The target is a YCII-related domain-containing protein from Mobilicoccus.

Target sequence: MAFYVVTYHYRADPRIDEVRPRHREFLATLVERGVLRASGPLVGVEKPAAVLVCEAESAEAVETALADDPFRTEGILERSEITEWNPVIGVFAS

Starting nanobody, numbered sequentially along the chain: DVQLQESGGGLVQAGGSLRLSCAASGSIDDFILMGWWRQAPGKEREFVARIFGSGRTVLADSVKGRFTISIDSAENTLALQMNRLKPEDTAVYYCFALIRTLYWGQGTQVTVSS

Structure prediction before any mutation:
Amino acid sequence: MAFYVVTYHYRADPRIDEVRPRHREFLATLVERGVLRASGPLVGVEKPAAVLVCEAESAEAVETALADDPFRTEGILERSEITEWNPVIGVFAS
Amino acid sequence: DVQLQESGGGLVQAGGSLRLSCAASGSIDDFILMGWWRQAPGKEREFVARIFGSGRTVLADSVKGRFTISIDSAENTLALQMNRLKPEDTAVYYCFALIRTLYWGQGTQVTVSS
């Protein structure tokens, strides 16, 4: 088990508000399963983006868990990145 | 900070009914997701039912048609109506609530005798 920081970068797509409720419900099920530990939009940035903190066996497991996100399946994301993260200090530290 | 407490568990014969309640100490008005998981001795926890803030519900295949999940906003409680209970429904039932963070109850034992 390891932590991963996922960054979503949104394209300028007018459908985002229509898709967001289903995206939010999808993420809530990942919280329920213990895969998604934190999520939220970046504030004060030039282009819309969000961060997700995930806990999983591998980066591939994170990709699999996020594959059905409505923001991915509806083509809302311009790109996303996954980076393994070592929470040394704070509420996620072991 | 929200605390959850289950009640309504107990011993019941197969074919019987029970109603579980989950009382919240703080407001649940803005919940994203609430629901129930269960764990039988020696088994992994399994999903039972969830309800979204929109009112949409999802039940596990093993309980569809027998269980109903609901929110009583006036009572600030989550409920699980369990009908036509089977011995395989025997487990500790845990409620959970996702508001901003995820909260779990302590669990209530349900035992279904044949």

All structures and binding effects here are computed rather than measured, and may be mistaken.

The first variant carries Phe52→Leu in the binder's CDR2 loop, where the phenylalanine rests against target Glu25 and Thr29. In this variant, the binder's predicted hold on the target is far weaker. No reliable bound structure emerges, but leucine may be too small to replace the broad aromatic ring. The starting design remains the current lead.

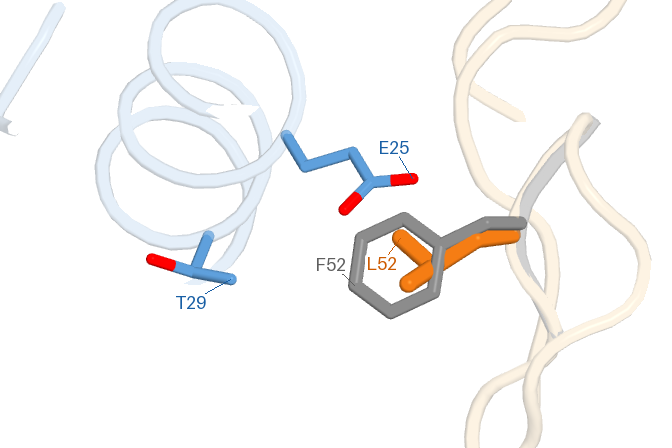
Phe52→Leu, with the old side chain in gray, the new one in orange, and target Glu25 and Thr29 in blue. Here and below, any dashes link polar atoms that lie close in one sampled model; some don't hold up in repeat predictions, and the text doesn't count them.

Arg50→Gln + Phe96→Met changes two neighbors of target Glu32. Arg50 in CDR2 forms a salt bridge with it and touches target Thr29, while Phe96 in CDR3 lies against the glutamate. The variant's modelled grip is much looser than before. Its placement is uncertain, and although neutral glutamine cannot keep the salt bridge, either mutation could be responsible.

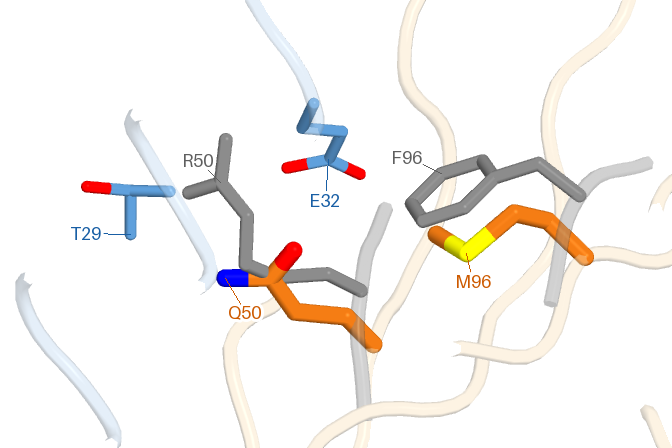
Arg50→Gln + Phe96→Met beside target Thr29 and Glu32.

Leu33→Arg replaces a CDR1 residue that contacts target Ala28 and Glu32. For this variant, the predicted affinity declines sharply. No dependable binding geometry is found. An arginine might seem a natural partner for the glutamate, but its long, charged side chain probably fits poorly so close to the target helix.

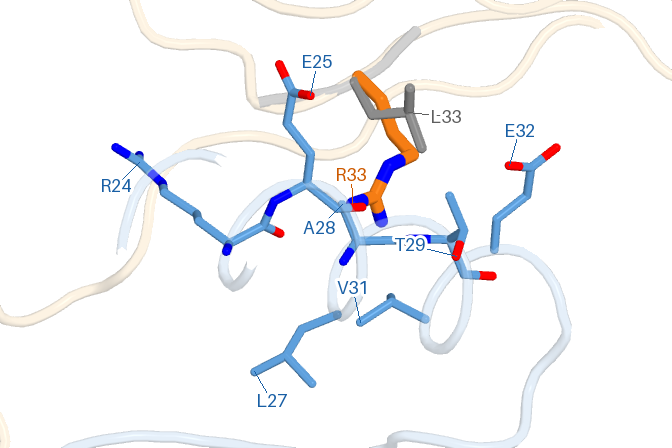
Leu33→Arg overlaid on the earlier design's pose, with target residues including Ala28, Val31 and Glu32.

In Ser54→Asp + Phe96→Tyr, the original CDR2 serine hydrogen-bonds to target Glu25, and the phenylalanine meets target Glu32. This variant is expected to bind far less avidly than the current lead. Its contacts cannot be assigned with confidence. Repulsion between the new aspartate and target Glu25 is plausible, though the tyrosine may also contribute.

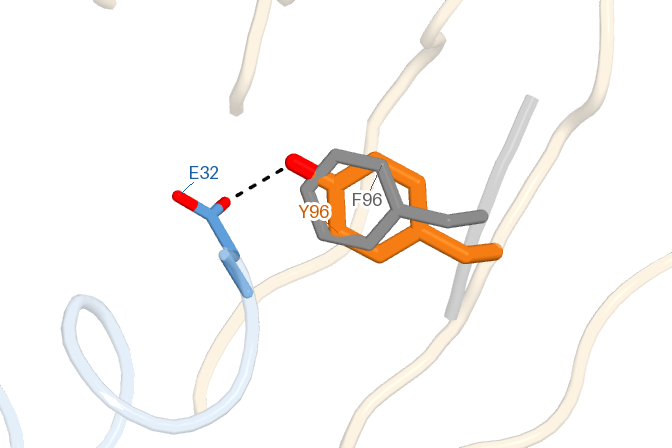
Phe96→Tyr beside target Glu32.

Phe96→Met + Leu102→Arg alters two CDR3 residues that lie against target Glu32 and Val31, respectively. The binder's computed hold is much weaker, and no convincing complex forms. Arginine is a poor chemical match for a nonpolar valine, and methionine lacks the flat face of a ring, so both could disturb the packing.

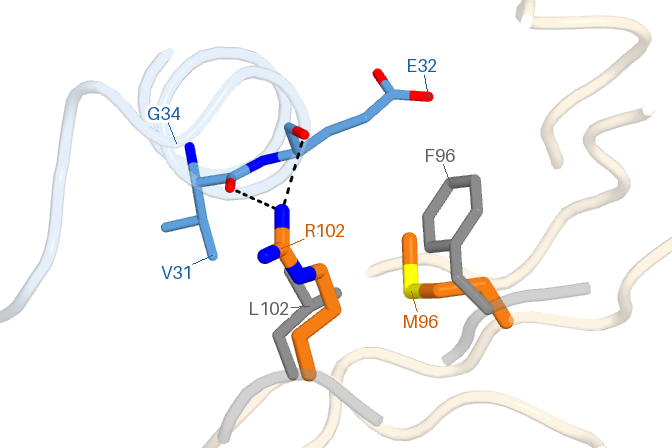
Phe96→Met + Leu102→Arg with target Val31, Glu32 and Gly34.

Leu33→Arg + Arg56→His replaces the leucine next to target Ala28 and Glu32, along with a CDR2 arginine that forms a salt bridge to target Glu25. The predicted grip is far looser than before, with no well-defined pose. Leu33→Arg alone is enough for such a loss, so little can be learned about the histidine.

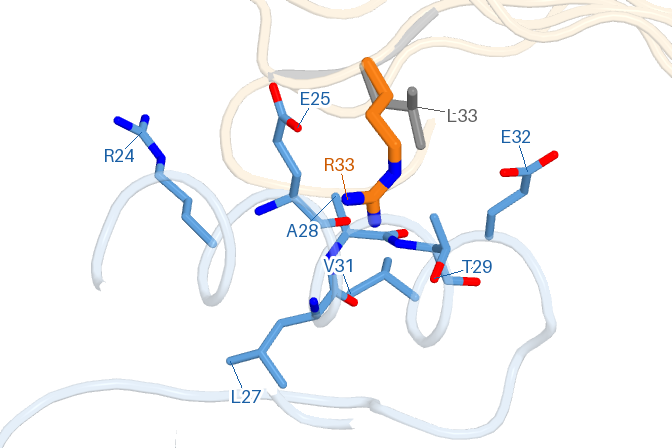
Leu33→Arg superimposed on the earlier design's pose, near target residues including Ala28, Thr29 and Glu32.

Ile32→Leu changes a CDR1 residue that only grazes target Arg24 and Ala28. For this variant, the predicted affinity improves, and it becomes the current lead. The leucine just brushes target Ala28, so the contacts do not explain the gain. Moving the side chain's branch away from the backbone may let the loop settle more comfortably.

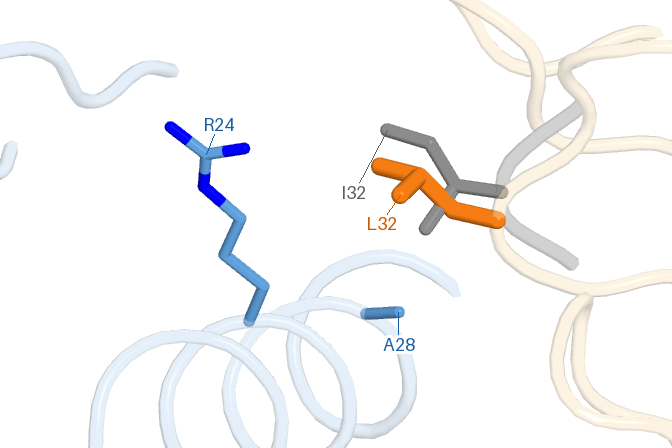
Ile32→Leu beside target Arg24 and Ala28.

On this background, Phe96→Tyr + Leu98→Ile modifies the ring against target Glu32 and a CDR3 leucine that covers target Ala28 and Val31. The variant is predicted to bind less avidly than the current lead. Tyr96 adds a hydrogen bond to target Glu32, Ile98 also reaches that residue, and binder Leu32 and Ser54 gain contacts. However, the binder's framework Trp37 loses its hydrogen bond and packing with target Glu32, and Leu102 leaves target Val31. The new contacts seem to be worth less than those lost.

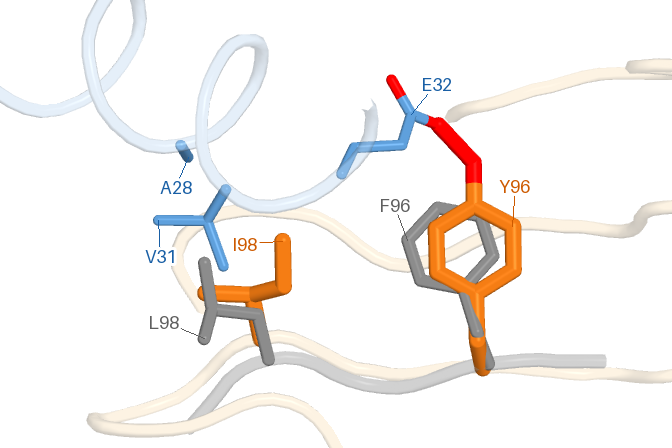
Phe96→Tyr + Leu98→Ile with target Ala28, Val31 and Glu32.

Phe52→Gln + Leu98→Met exchanges the ring over target Glu25 and Thr29 and the leucine over target Ala28 and Val31. The binder's modelled hold is far weaker, and its position is unresolved. A polar amide and a more flexible chain may loosen two packing sites at once.

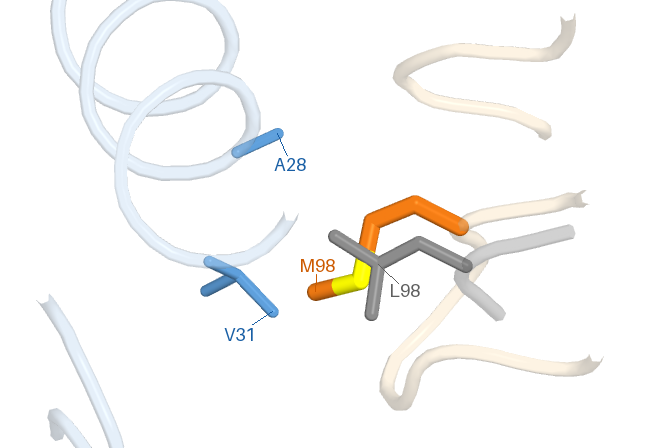
Leu98→Met beside target Ala28 and Val31.

Val58→Thr + Arg100→Gly affects a CDR2 and a CDR3 residue, neither in steady contact with the target. The predicted grip is scarcely tighter or looser than before. The new residues also make no lasting contact, which may explain the tolerance, although binder Leu32 now rests on target Arg24 and Ala28. The pair is not carried forward.

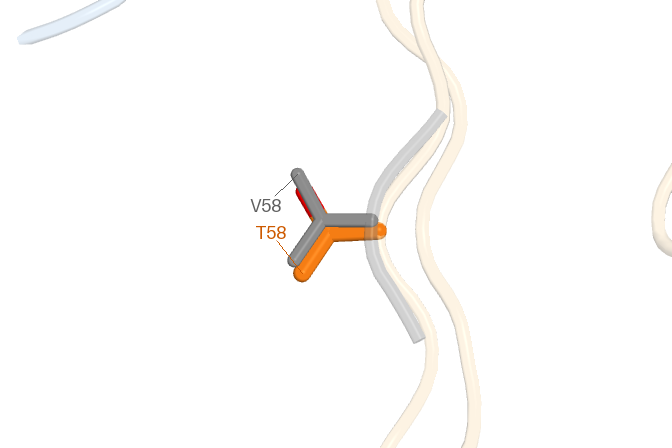
Val58→Thr, with no target residue close enough to draw.

Phe52→Lys + Arg56→Thr replaces the ring that meets target Glu25 and Thr29 and the arginine paired with that glutamate. The computed affinity declines steeply. Lys52 touches target Glu25 but not Thr29, and Thr56 makes no stable contact. Added contacts from binder Leu32 and the Ser54 backbone apparently cannot offset this, and a positive charge at position 52 does not recreate the salt bridge.

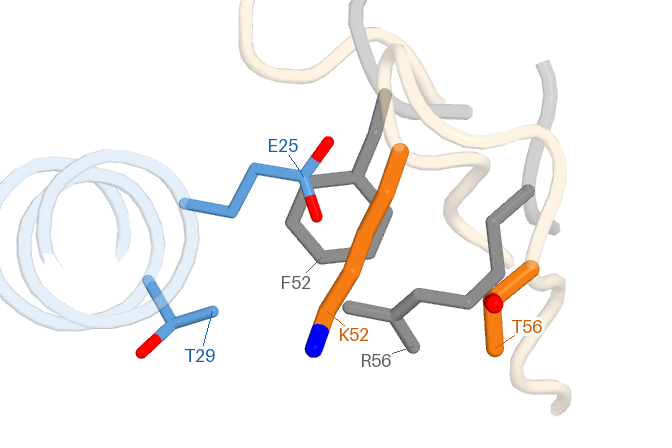
Phe52→Lys + Arg56→Thr with target Glu25 and Thr29.

Asp30→Arg reverses the charge of a CDR1 residue that has no consistent target contact. The variant is expected to bind about as well as the current lead, which stays in place. The arginine finds no partner either, suggesting that charge matters little here.

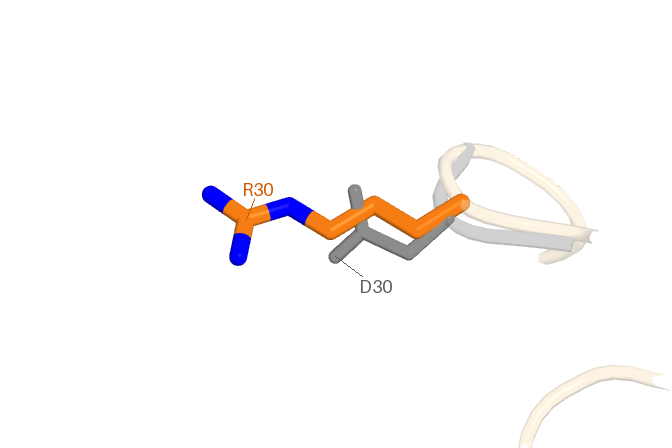
Asp30→Arg, with no target residue near enough to show.

Phe96→Tyr + Leu102→Ile changes the CDR3 side chains against target Glu32 and Val31. The binder's predicted hold is weaker. Tyr96 hydrogen-bonds to target Glu32, while binder Trp37 loses its bond and Leu33 its packing with that residue. Ile102 only skims target Val31 and Glu32. Trp37 has now lost this bond in both tyrosine variants with a defined pose, which suggests that the hydroxyl competes for the glutamate, though the tyrosine is not tested alone.

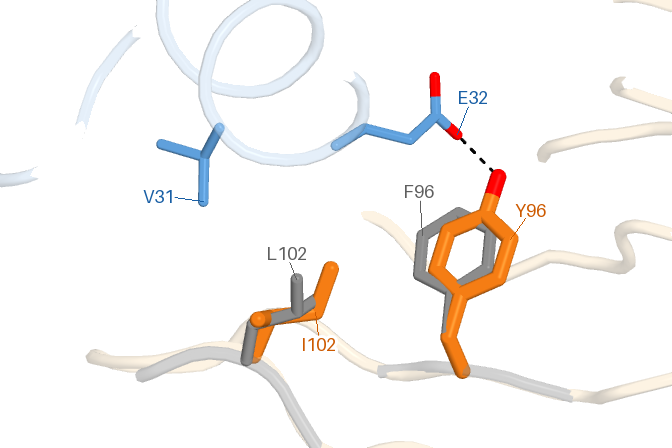
Phe96→Tyr + Leu102→Ile beside target Val31 and Glu32.

Leu33→Val + Leu102→Ile shortens the CDR1 residue touching target Ala28 and Glu32 and reshapes the CDR3 residue touching target Val31. The modelled grip is tighter than before, and both mutations enter the current lead. Val33 keeps only the contact with target Ala28, while Ile102 lies against target Val31 and Glu32. In the binder's framework, Trp37 now also meets target Arg33, and Arg45 hydrogen-bonds to the backbone of target Glu32. The smaller valine may let the helix sit closer to the framework, but the credit belongs to the pair.

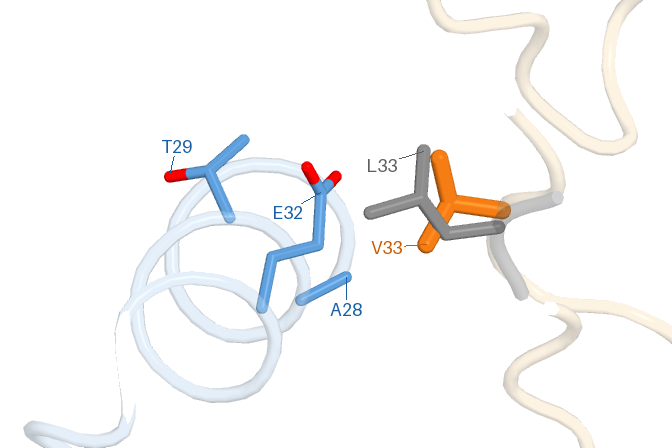
Leu33→Val with target Ala28, Thr29 and Glu32.

Arg50→Leu replaces the arginine that leans on target Thr29 and pairs with target Glu32. The predicted affinity declines greatly, and no trustworthy pose remains. Leucine has neither the charge nor the reach of arginine, so this single mutation points to the salt bridge as a likely anchor.

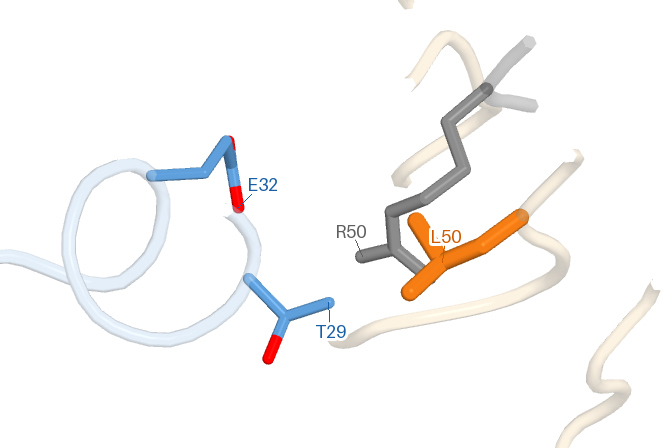
Arg50→Leu beside target Thr29 and Glu32.

Leu98→Thr + Ile102→Ala shrinks two CDR3 residues that together cover target Ala28, Val31 and Glu32. The variant is expected to bind much less avidly than the current lead. Its bound arrangement is unclear, but the smaller side chains probably leave too little nonpolar surface around target Val31.

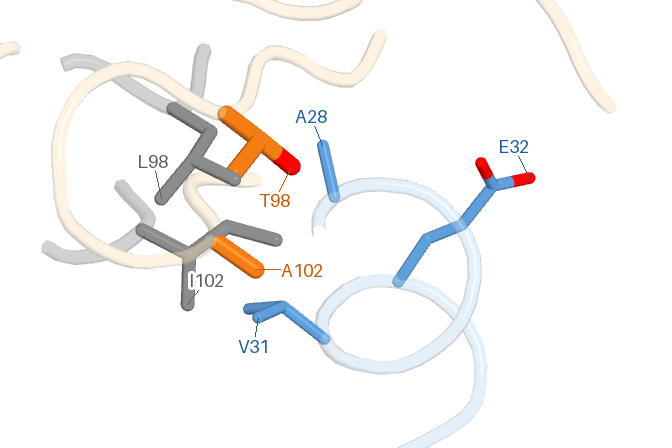
Leu98→Thr + Ile102→Ala with target Ala28, Val31 and Glu32.

Thr57→Ile + Val58→Thr changes adjacent CDR2 residues that have no persistent contact with the target. The binder's computed hold is stronger, and the variant becomes the current lead. Neither new residue engages the target steadily, so contacts offer no explanation. An indirect effect on CDR2 shape is possible. Val58→Thr makes little difference when paired with Arg100→Gly, which hints at a role for Ile57 without isolating it.

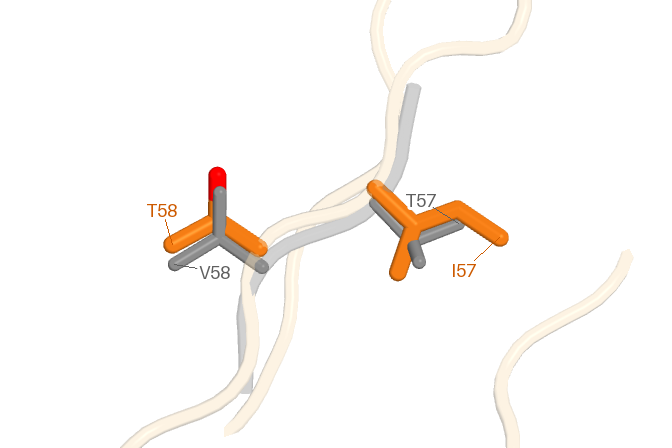
Thr57→Ile + Val58→Thr, with no target residue within drawing range.

Phe52→Leu + Arg56→Val substitutes aliphatic side chains for the ring on target Glu25 and Thr29 and the arginine bridged to that glutamate. The predicted grip is far looser than before. Leu52 touches only target Glu25, and Val56 has no steady partner. The backbones of binder Gly53 and Ser54 gain hydrogen bonds to target Glu25, but Trp37 and Arg50 lose packing against target Arg33 and Glu32, respectively. Given the effect of Phe52→Leu alone, the missing ring is probably a major cause.

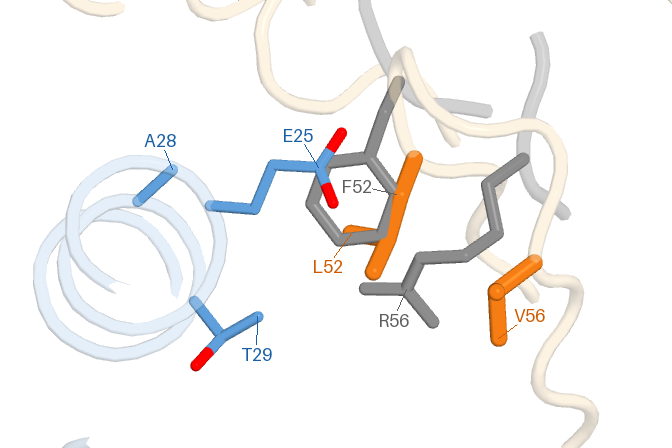
Phe52→Leu + Arg56→Val with target Glu25, Ala28 and Thr29.

The best design overall carries Ile32→Leu + Leu33→Val + Thr57→Ile + Val58→Thr + Leu102→Ile. It is predicted to bind far better than the starting nanobody, and its interface is modelled with confidence.

Final sequence: DVQLQESGGGLVQAGGSLRLSCAASGSIDDFLVMGWWRQAPGKEREFVARIFGSGRITLADSVKGRFTISIDSAENTLALQMNRLKPEDTAVYYCFALIRTIYWGQGTQVTVSS

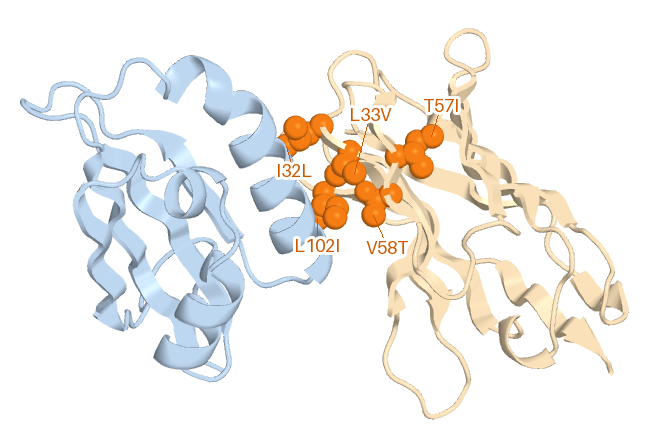
The whole final complex, with the target in pale blue, the binder in pale orange, and side chains that differ from the start as orange spheres.

The predictions favor a binder that meets two glutamates on the target's helical stretch from Arg24 to Arg33 with both positive charge and aromatic packing. Target Glu32 takes a salt bridge from binder Arg50, a hydrogen bond from Trp37, packing from Phe96 and a bond to its backbone from Arg45. Target Glu25 pairs with binder Arg56 and Ser54, while the Phe52 ring spans it and target Thr29. Of these binder residues, Arg50 and Phe52 have the clearest support from single mutations.

Target Ala28 and Val31 favor medium-sized nonpolar partners: leucine at binder positions 32 and 98, and valine at 33 together with isoleucine at 102. Outside the contact surface, the Ile57 and Thr58 pair is also favored, for reasons that remain unclear.

The predictions argue against removing the ring at binder position 52, removing the charge at 50, or placing arginine at 33. On the less direct evidence of paired mutations, they also discourage aspartate at 54, loss of Arg56, tyrosine at 96, and small or polar residues at 98 and 102. The predicted gains come from modest changes around an intact set of salt bridges and aromatic contacts.